The target was a prophage protein, with this sequence: MTEANLQRNNYEGLCLAPDSFANNIHDLLCAVVVLQMSDNDAIKRTGDEVLEFARCYAEAAAEKELSS

The starting binder was this nanobody, numbered sequentially along its chain: QVQLVESGGGSVQAGGSLRLSCAASGRTSNIVPMAWFRQAPGKERENVAVIGLVLGDTYYAESVKGRFTISRDNAKNTVYLQMNSLKPEDTAVYYCAARQIVVGPSGRLGLEDYWGQGTQVTVSS

Structure prediction before any mutation:
């Protein structure tokens, strides 16, 4: 991850601004719920992956708000 | 947006080994798992192994447990499938797949699946 990426107000292509963050986190968590409800272990594990991605995204958003 | 290129397929005698590689290129951020699937002639495509790129957990189909190992290269967007103790029933086209978090046309997030072209594995008795 480059220094420029940290300065570009995004996490892995997702905007960190509060209104974008709220919409994106809603979408990610909805996906997690659907995936984790599956009977298929591989699909459930995708849900776990998206949840951890969402946690990291939220962490990045929180860090930006503290620095602004 | 993601291109997947498989390599390492070929012909081998039963009991032999092969190592498949899948290199991801293009916009590879936000890939959450990568996986290997296979499809034998006249059969449905089946999941063989999955590796989470965020948590690192692995999953294997029962038919390959103890014989196949999925792994990744941290410095490259490449996953591997080490196939040991190969059997004729492992003969198939092997596909690499990835699932990515993407921004859809509406601005809403979704999951997109990407597939490679496949690599033939033939195990002769």
């Amino acid at each position: 991850m480059t220094e420029a990426n940290l300065q570009r107000n995004n996490y892995e292509g997702l905007c960190l601004a509060p209104d974008s963050f709220a919409n994106n986190i809603h979408d990610l968590l909805c996906a997690v719920v659907v995936l984790q409800m599956s009977d298929n272990d591989a699909i459930k594990r995708t849900g776990d992956e998206v949840l951890e991605f969402a946690r990291c995204y939220a962490e990045a958003a929180a860090e930006k708000e503290l620095s602004s | 947006q993601v291109q997947l290129v498989e390599s390492g397929g070929g012909s081998v005698q039963a009991g032999g080994s092969l190592r498949l590689s899948c290199a991801a290129s293009g916009r590879t951020s936000n890939i959450v798992p990568m996986a290997w699937f296979r499809q034998a002639p006249g059969k449905e495509r089946e999941n063989v192994a999955v590796i989470g790129l965020v948590l690192g957990d692995t999953y294997y189909a029962e038919s390959v447990k103890g014989r196949f190992t999925i792994s990744r290269d941290n410095a490259k967007n490449t996953v591997y499938l080490q196939m040991n103790s190969l059997k004729p029933e492992d003969t198939a086209v092997y596909y690499c797949a990835a699932r990515q978090i993407v921004v859809g046309p509406s601005g809403r997030l979704g999951l997109e699946d990407y597939w490679g072209q496949g690599t033939q594995v033939t195990v002769s008795s």

All the structures and binding effects that follow were predicted by computation, and none was measured.

## D113E in CDR3

We begin with D113E, which left predicted binding essentially unchanged. The replacement lengthened an acidic side chain in the binder's CDR3, but neither aspartate nor glutamate kept a steady hold on the target. Elsewhere, binder V32 picked up packing against target F53, and binder L111 against target V50, without evident benefit. The starting design stayed in place.

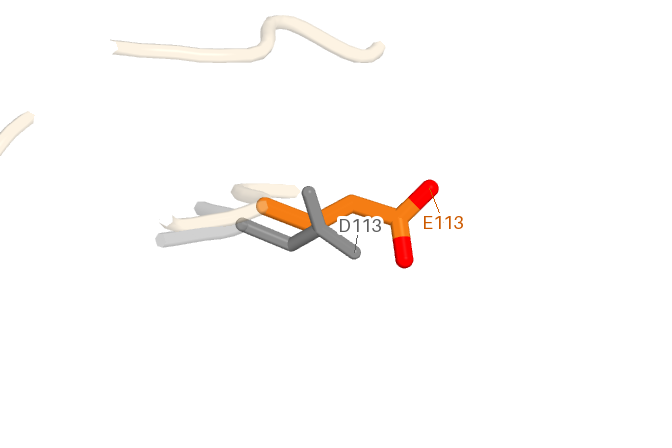
D113E is shown with the old side chain gray and the new one orange; target residues, blue in the close-ups, are too distant to appear here. Only one of the repeated predictions is pictured each time, with dashes for its possible hydrogen bonds; some don't hold up in repeat predictions, and the text doesn't count them.

## L55W/L111R

The pair L55W/L111R was predicted to destabilize the complex severely. In CDR2, L55 had rested against target D48, E49 and E52, while in CDR3, L111 had packed against target L35. The variant could not be placed reliably, so we have no new contacts to read. Tryptophan's bulk or arginine's charge at a hydrophobic contact could have been responsible. Neither was kept.

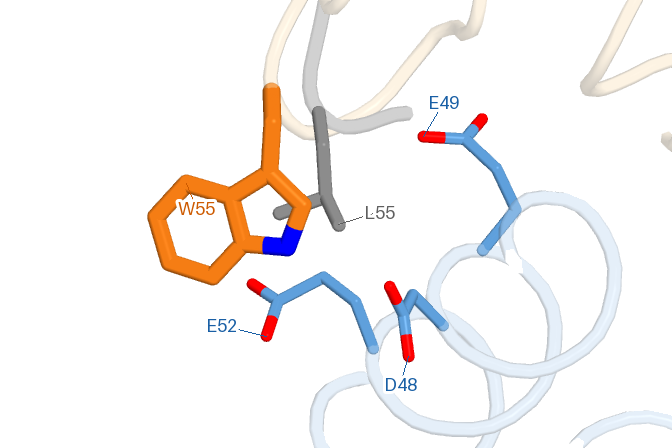
L55W is laid onto the earlier design's pose, beside target D48, E49 and E52.

## V32N/G52L

With V32N/G52L, predicted binding was greatly reduced. V32 in CDR1 had only grazed target E49, V50 and F53, and G52 in CDR2 had just reached E49. No dependable binding arrangement emerged afterward. Asparagine may have been too polar for its surroundings, or leucine too large for a space that glycine had occupied.

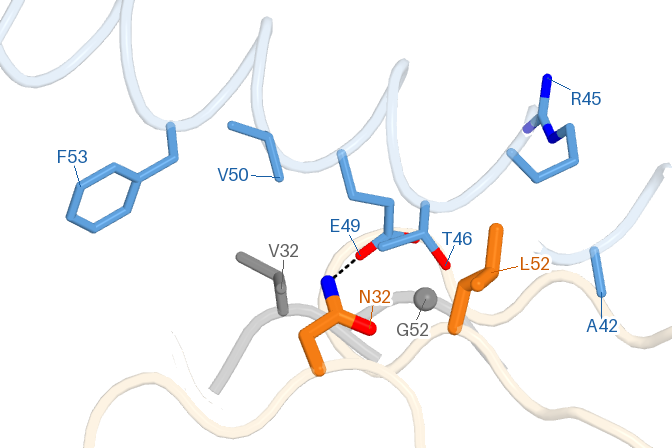
V32N/G52L is shown with target A42, R45, T46, E49, V50 and F53.

## L53G/L109F

Next came L53G/L109F, which was expected to reduce affinity sharply. The backbone of L53 in CDR2 had hydrogen-bonded to target E49. L109 in CDR3 had nestled among target L14, N24, D27 and L28, with its backbone bonded to D27. The variant's position on the target was uncertain; glycine might have loosened CDR2, or the phenyl ring might have overfilled the leucine's site.

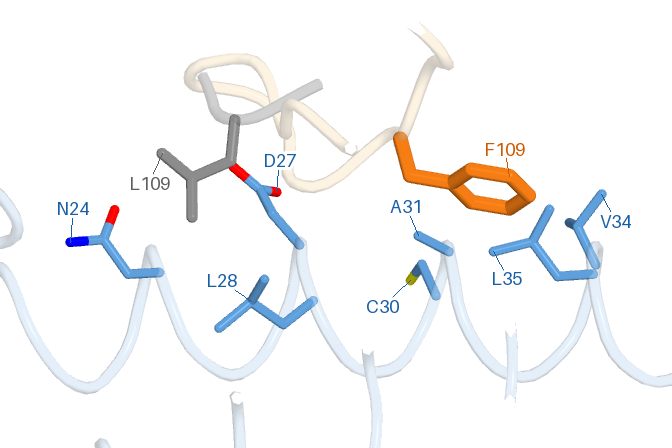
L109F is overlaid on the earlier design's pose, near target residues including N24, D27, L28 and A31.

## R99S in CDR3

The single replacement R99S was predicted to improve binding. Arginine had made only glancing contact with target L35 and T46. Serine still brushed T46, and binder L111 gained packing against target V50. Why would a shorter side chain help? Plausibly, a long, charged residue with no salt bridge to the target cost more to accommodate than it returned. This variant became the best design so far.

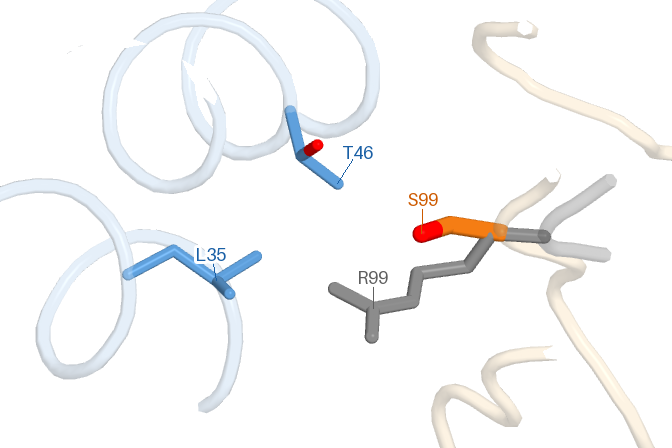
R99S is shown beside target L35 and T46.

## V54R in CDR2

On that new background, V54R was predicted to impair binding. Valine had packed against target E49 and E52, with a backbone hydrogen bond to E49. Arginine preserved all of this, reached target F53 and formed a salt bridge with target E12. The contacts alone therefore did not explain the loss, though desolvating and ordering a large polar side chain may have outweighed the gains.

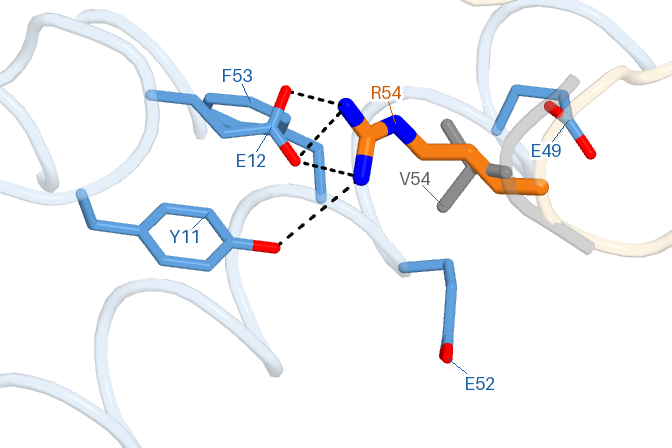
V54R appears among target Y11, E12, E49, E52 and F53.

## V54H in CDR2

Histidine at the same position, V54H, was also expected to reduce affinity. The backbone bond to target E49 survived, but packing moved from target E49 and E52 to F53. Taken together, the two variants suggested that compact, nonpolar valine suited this spot better than a larger, polar residue. V54 stayed.

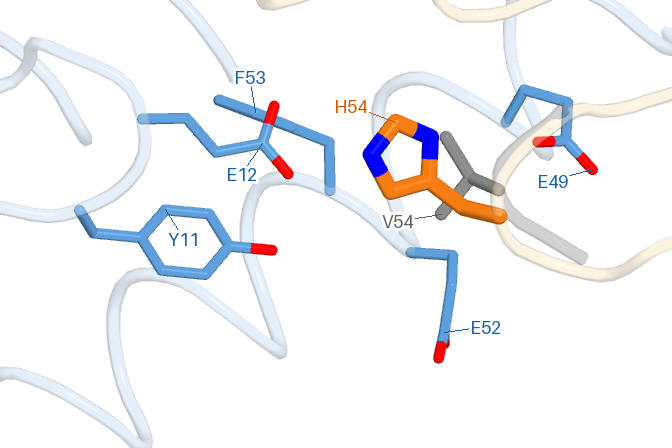
V54H appears among target Y11, E12, E49, E52 and F53.

## P33S/L55H

P33S/L55H was predicted to stabilize the complex. In CDR1, proline had simply leaned on target T46, whereas serine, with its small hydroxyl-bearing side chain, added a hydrogen bond to it. In CDR2, histidine retained the backbone bond to target E49 and packing against E52, but gave up leucine's packing against D48 and E49. Binder V54 also reached target F53, and binder Y59 hydrogen-bonded to target D41.

A polar residue may have suited the acidic surface beside position 55, but we cannot divide the credit. Both replacements were carried forward with R99S.

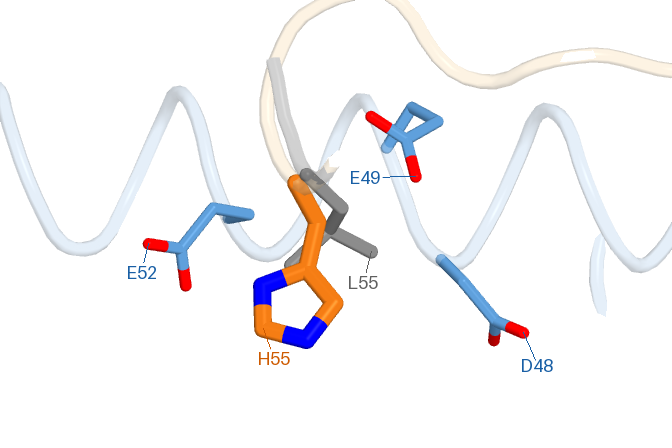
L55H is shown against target D48, E49 and E52.

## G56R/I101N

A large reduction in predicted binding followed G56R/I101N. G56 in CDR2 had skimmed target E49, while I101 in CDR3 had covered the hydrophobic target residues L28 and F53. The variant yielded no trustworthy pose. An amide would be a poor match for that oily patch, although arginine in place of glycine could also have disturbed CDR2.

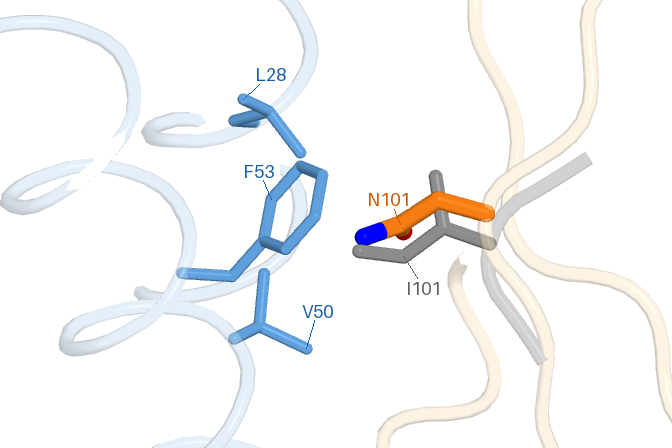
I101N is shown with target L28, V50 and F53.

## S33I/G56S

S33I/G56S made little difference to predicted binding. Isoleucine lost serine's hydrogen bond to target T46 but packed more broadly, across R45, T46 and E49. Binder S56 found no lasting partner. Binder H55 engaged target E49 more fully, while binder D57 brought its negative charge near that same glutamate. Gains and costs may have cancelled, and the best design so far was retained.

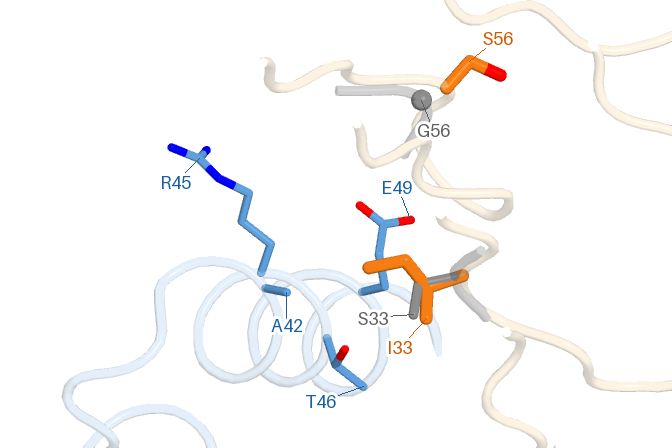
S33I/G56S is shown near target A42, R45, T46 and E49.

## L53I/L109F

The combination L53I/L109F was predicted to impair binding severely. Binder L53 had supplied a backbone bond to target E49, and binder L109 had fitted against target L14, N24, D27 and L28; now no reliable complex was obtained. Both variants containing L109F had fared very poorly, which cast suspicion on the ring. Both also changed position 53, however, so the cause remained open.

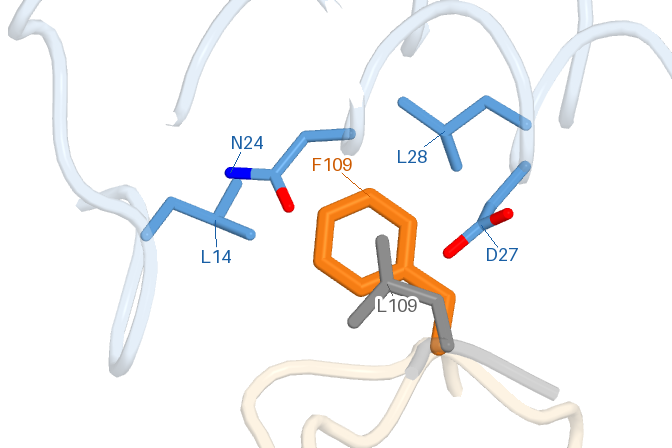
L109F is shown among target L14, N24, D27 and L28.

## V32F/L109V

For V32F/L109V, the expectation was a steep reduction in affinity. Valine at 109 kept leucine's target partners and the backbone bond to D27. Phenylalanine at 32 extended that position's packing from target E49 to T46 and V50 as well. But notice the neighbors: binder S33 lost both its hydrogen bond and its packing with target T46, and binder V50 lost target A42. The ring may have displaced them, or the shorter valine may have filled its site less well.

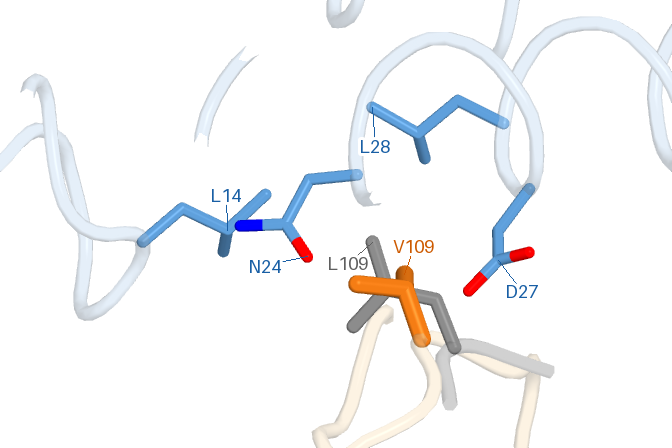
L109V is shown among target L14, N24, D27 and L28.

## G56D/R108S

Predicted binding was reduced by G56D/R108S. In CDR3, R108 had packed against target D27 and formed a salt bridge with it, whereas serine scarcely reached it. The new aspartate in CDR2 made no stable contact. The binder shifted, its H55 bonding to target E52 and its D57 approaching the like-charged target E49. Removing a positive charge while adding a negative one probably suited this acidic surface poorly.

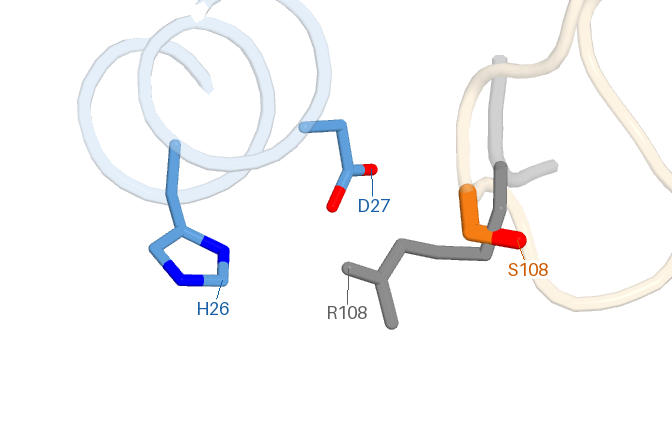
R108S is shown beside target H26 and D27.

## Y59F in CDR2

Removing a hydroxyl with Y59F left predicted binding about the same. The ring still lay against target D41 and R45, although the hydrogen bond to D41 disappeared, as did binder S33's packing against target T46. That hydrogen bond apparently contributed little overall, perhaps because water could serve equally well. Tyrosine was retained.

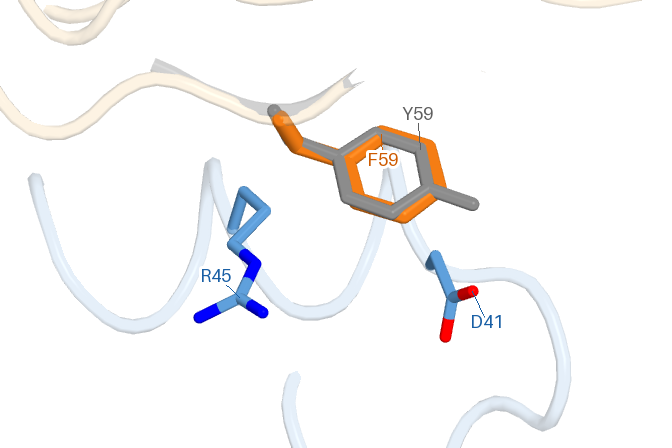
Y59F is shown against target D41 and R45.

## L111I/E112A

Two adjacent CDR3 replacements, L111I/E112A, were expected to enhance affinity. Leucine had touched target L35; isoleucine, which branches closer to the backbone, packed against target A31 and V50 instead. Position 112 had no persistent contact before or after. The gain could have come from a better hydrophobic fit, from less negative charge facing an acidic target, or from both. The pair joined the best design so far.

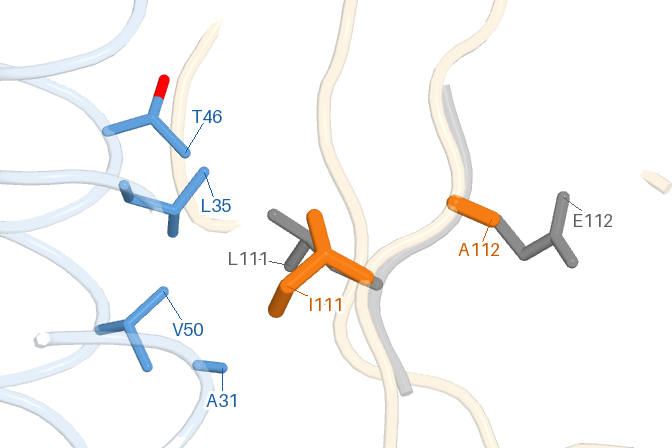
L111I/E112A is shown with target A31, L35, T46 and V50.

## S33I/R108T

Against that updated design, S33I/R108T was predicted to destabilize the complex. Isoleucine again traded the hydrogen bond with target T46 for wider packing, while threonine lost arginine's salt bridge and hardly met target D27. Since S33I had been tolerated alongside G56S, and both variants lacking R108 had lost ground, the missing salt bridge was the likelier cause.

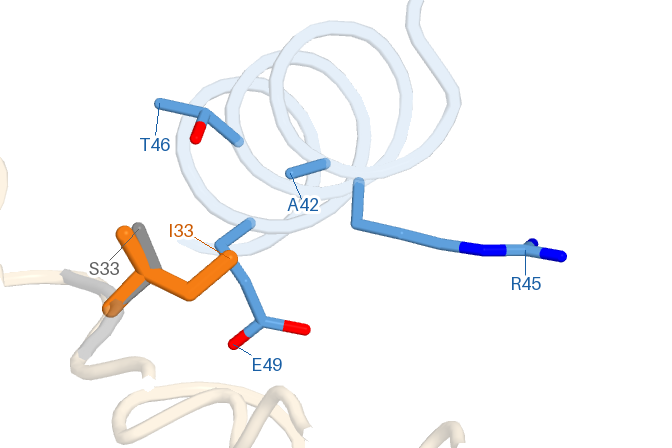
S33I is shown near target A42, R45, T46 and E49.

## D57N/I101L

D57N/I101L reduced predicted binding. Neither aspartate nor asparagine at 57 in CDR2 held a steady target contact, and leucine at 101 met target L28 and F53 just as isoleucine had. Binder I111, however, lost its packing against target A31 and V50. Different branching at 101 may have unsettled the rest of CDR3, though a contribution from D57N could not be excluded.

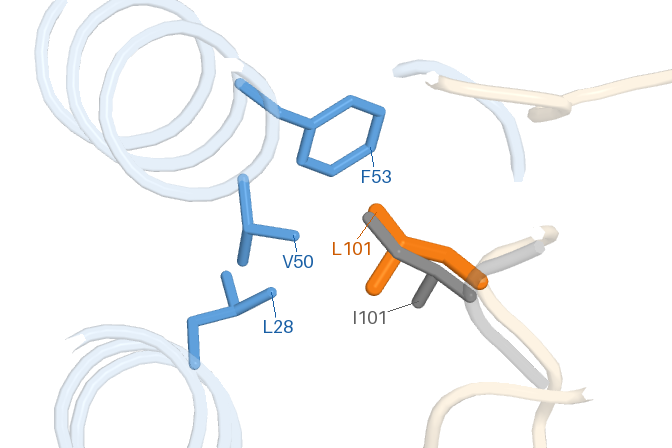
I101L is shown with target L28, V50 and F53.

## L53D/S99T

With L53D/S99T, the complex was predicted to be strongly destabilized. Binder positions 53 and 54 both lost their backbone bonds to target E49, plausibly because the new aspartate repelled that glutamate. Threonine at 99 packed against target T46, but binder S33 lost its hydrogen bond there, and binder V50 parted from target A42. New contacts from binder V32 to target F53 and binder H55 to target E52 did not compensate. Either replacement could have contributed.

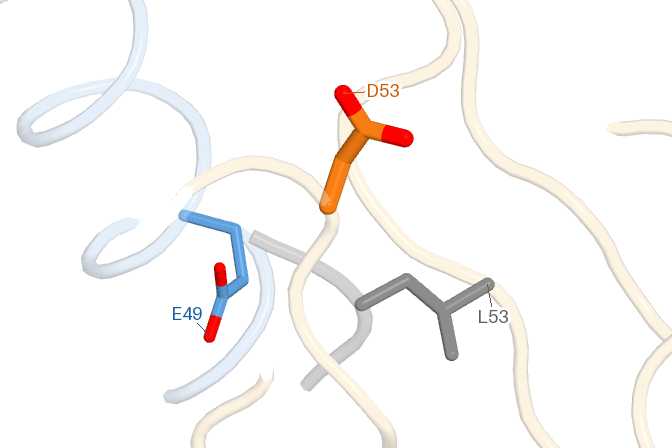
L53D is shown beside target E49.

## G52V in CDR2

On its own, G52V was expected to reduce affinity drastically. Glycine had only lightly touched target E49, and with valine the binder had no well-defined placement. This matched the earlier variant containing G52L, but here the position was isolated. We can infer that it offered little room for a side chain, or required a backbone shape that glycine adopts most easily.

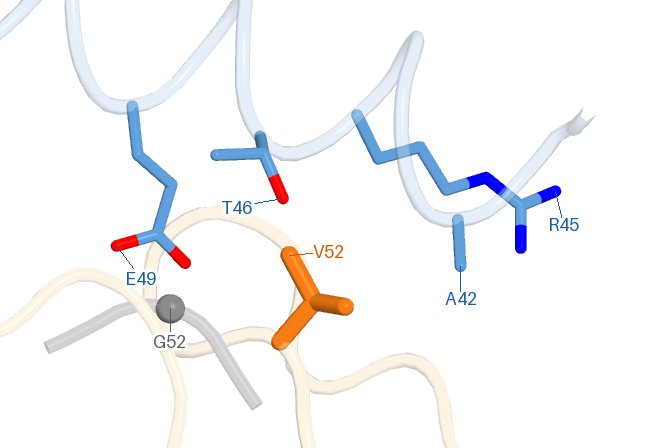
G52V is shown near target A42, R45, T46 and E49.

## The resulting design

The best design overall was P33S/L55H/R99S/L111I/E112A. Its predicted binding was greatly improved over the start, and its interface was modelled with confidence.

Its sequence was: QVQLVESGGGSVQAGGSLRLSCAASGRTSNIVSMAWFRQAPGKERENVAVIGLVHGDTYYAESVKGRFTISRDNAKNTVYLQMNSLKPEDTAVYYCAASQIVVGPSGRLGIADYWGQGTQVTVSS

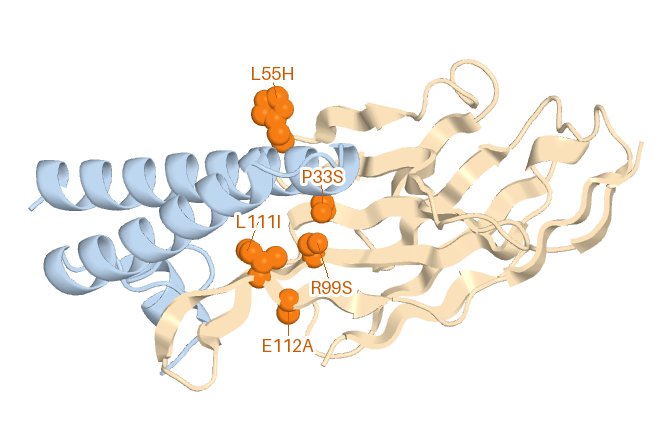
The whole final complex is shown with the target pale blue, the binder pale orange and the side chains that differ from the start as orange spheres.

## What this target asked of a binder

The predictions favored a CDR3 with closely fitting aliphatic side chains: I101 against target L28 and F53, L109 among target L14, N24, D27 and L28, and I111 against target A31 and V50. They also favored a positive R108 opposite target D27 and a small serine at 99. Neutral A112 accompanied I111, though its own contribution was unresolved.

In CDR2, the favored arrangement presented the backbone of L53, V54 and H55 to target E49, with glycine at 52 and compact valine at 54. Either tyrosine or phenylalanine served at 59, against target D41 and R45. In CDR1, N30 bonded to the backbone of target E12, V32 rested on target E49, and S33 bonded to target T46, although isoleucine at 33 was tolerated in one pairing. Binder F37, N47 and V50 completed the interface around target A42.

The predictions argued most directly against a larger residue at binder position 52 and large polar residues at 54. With less certainty, because these replacements came in pairs, they argued against changing binder V32, L53, I101 or L109, removing R108, putting a charge at 111, or adding acidic residues near target E49. Throughout, they appeared to reward side chains that preserved their neighbors' fit, and extra contacts alone were no guarantee of better predicted binding.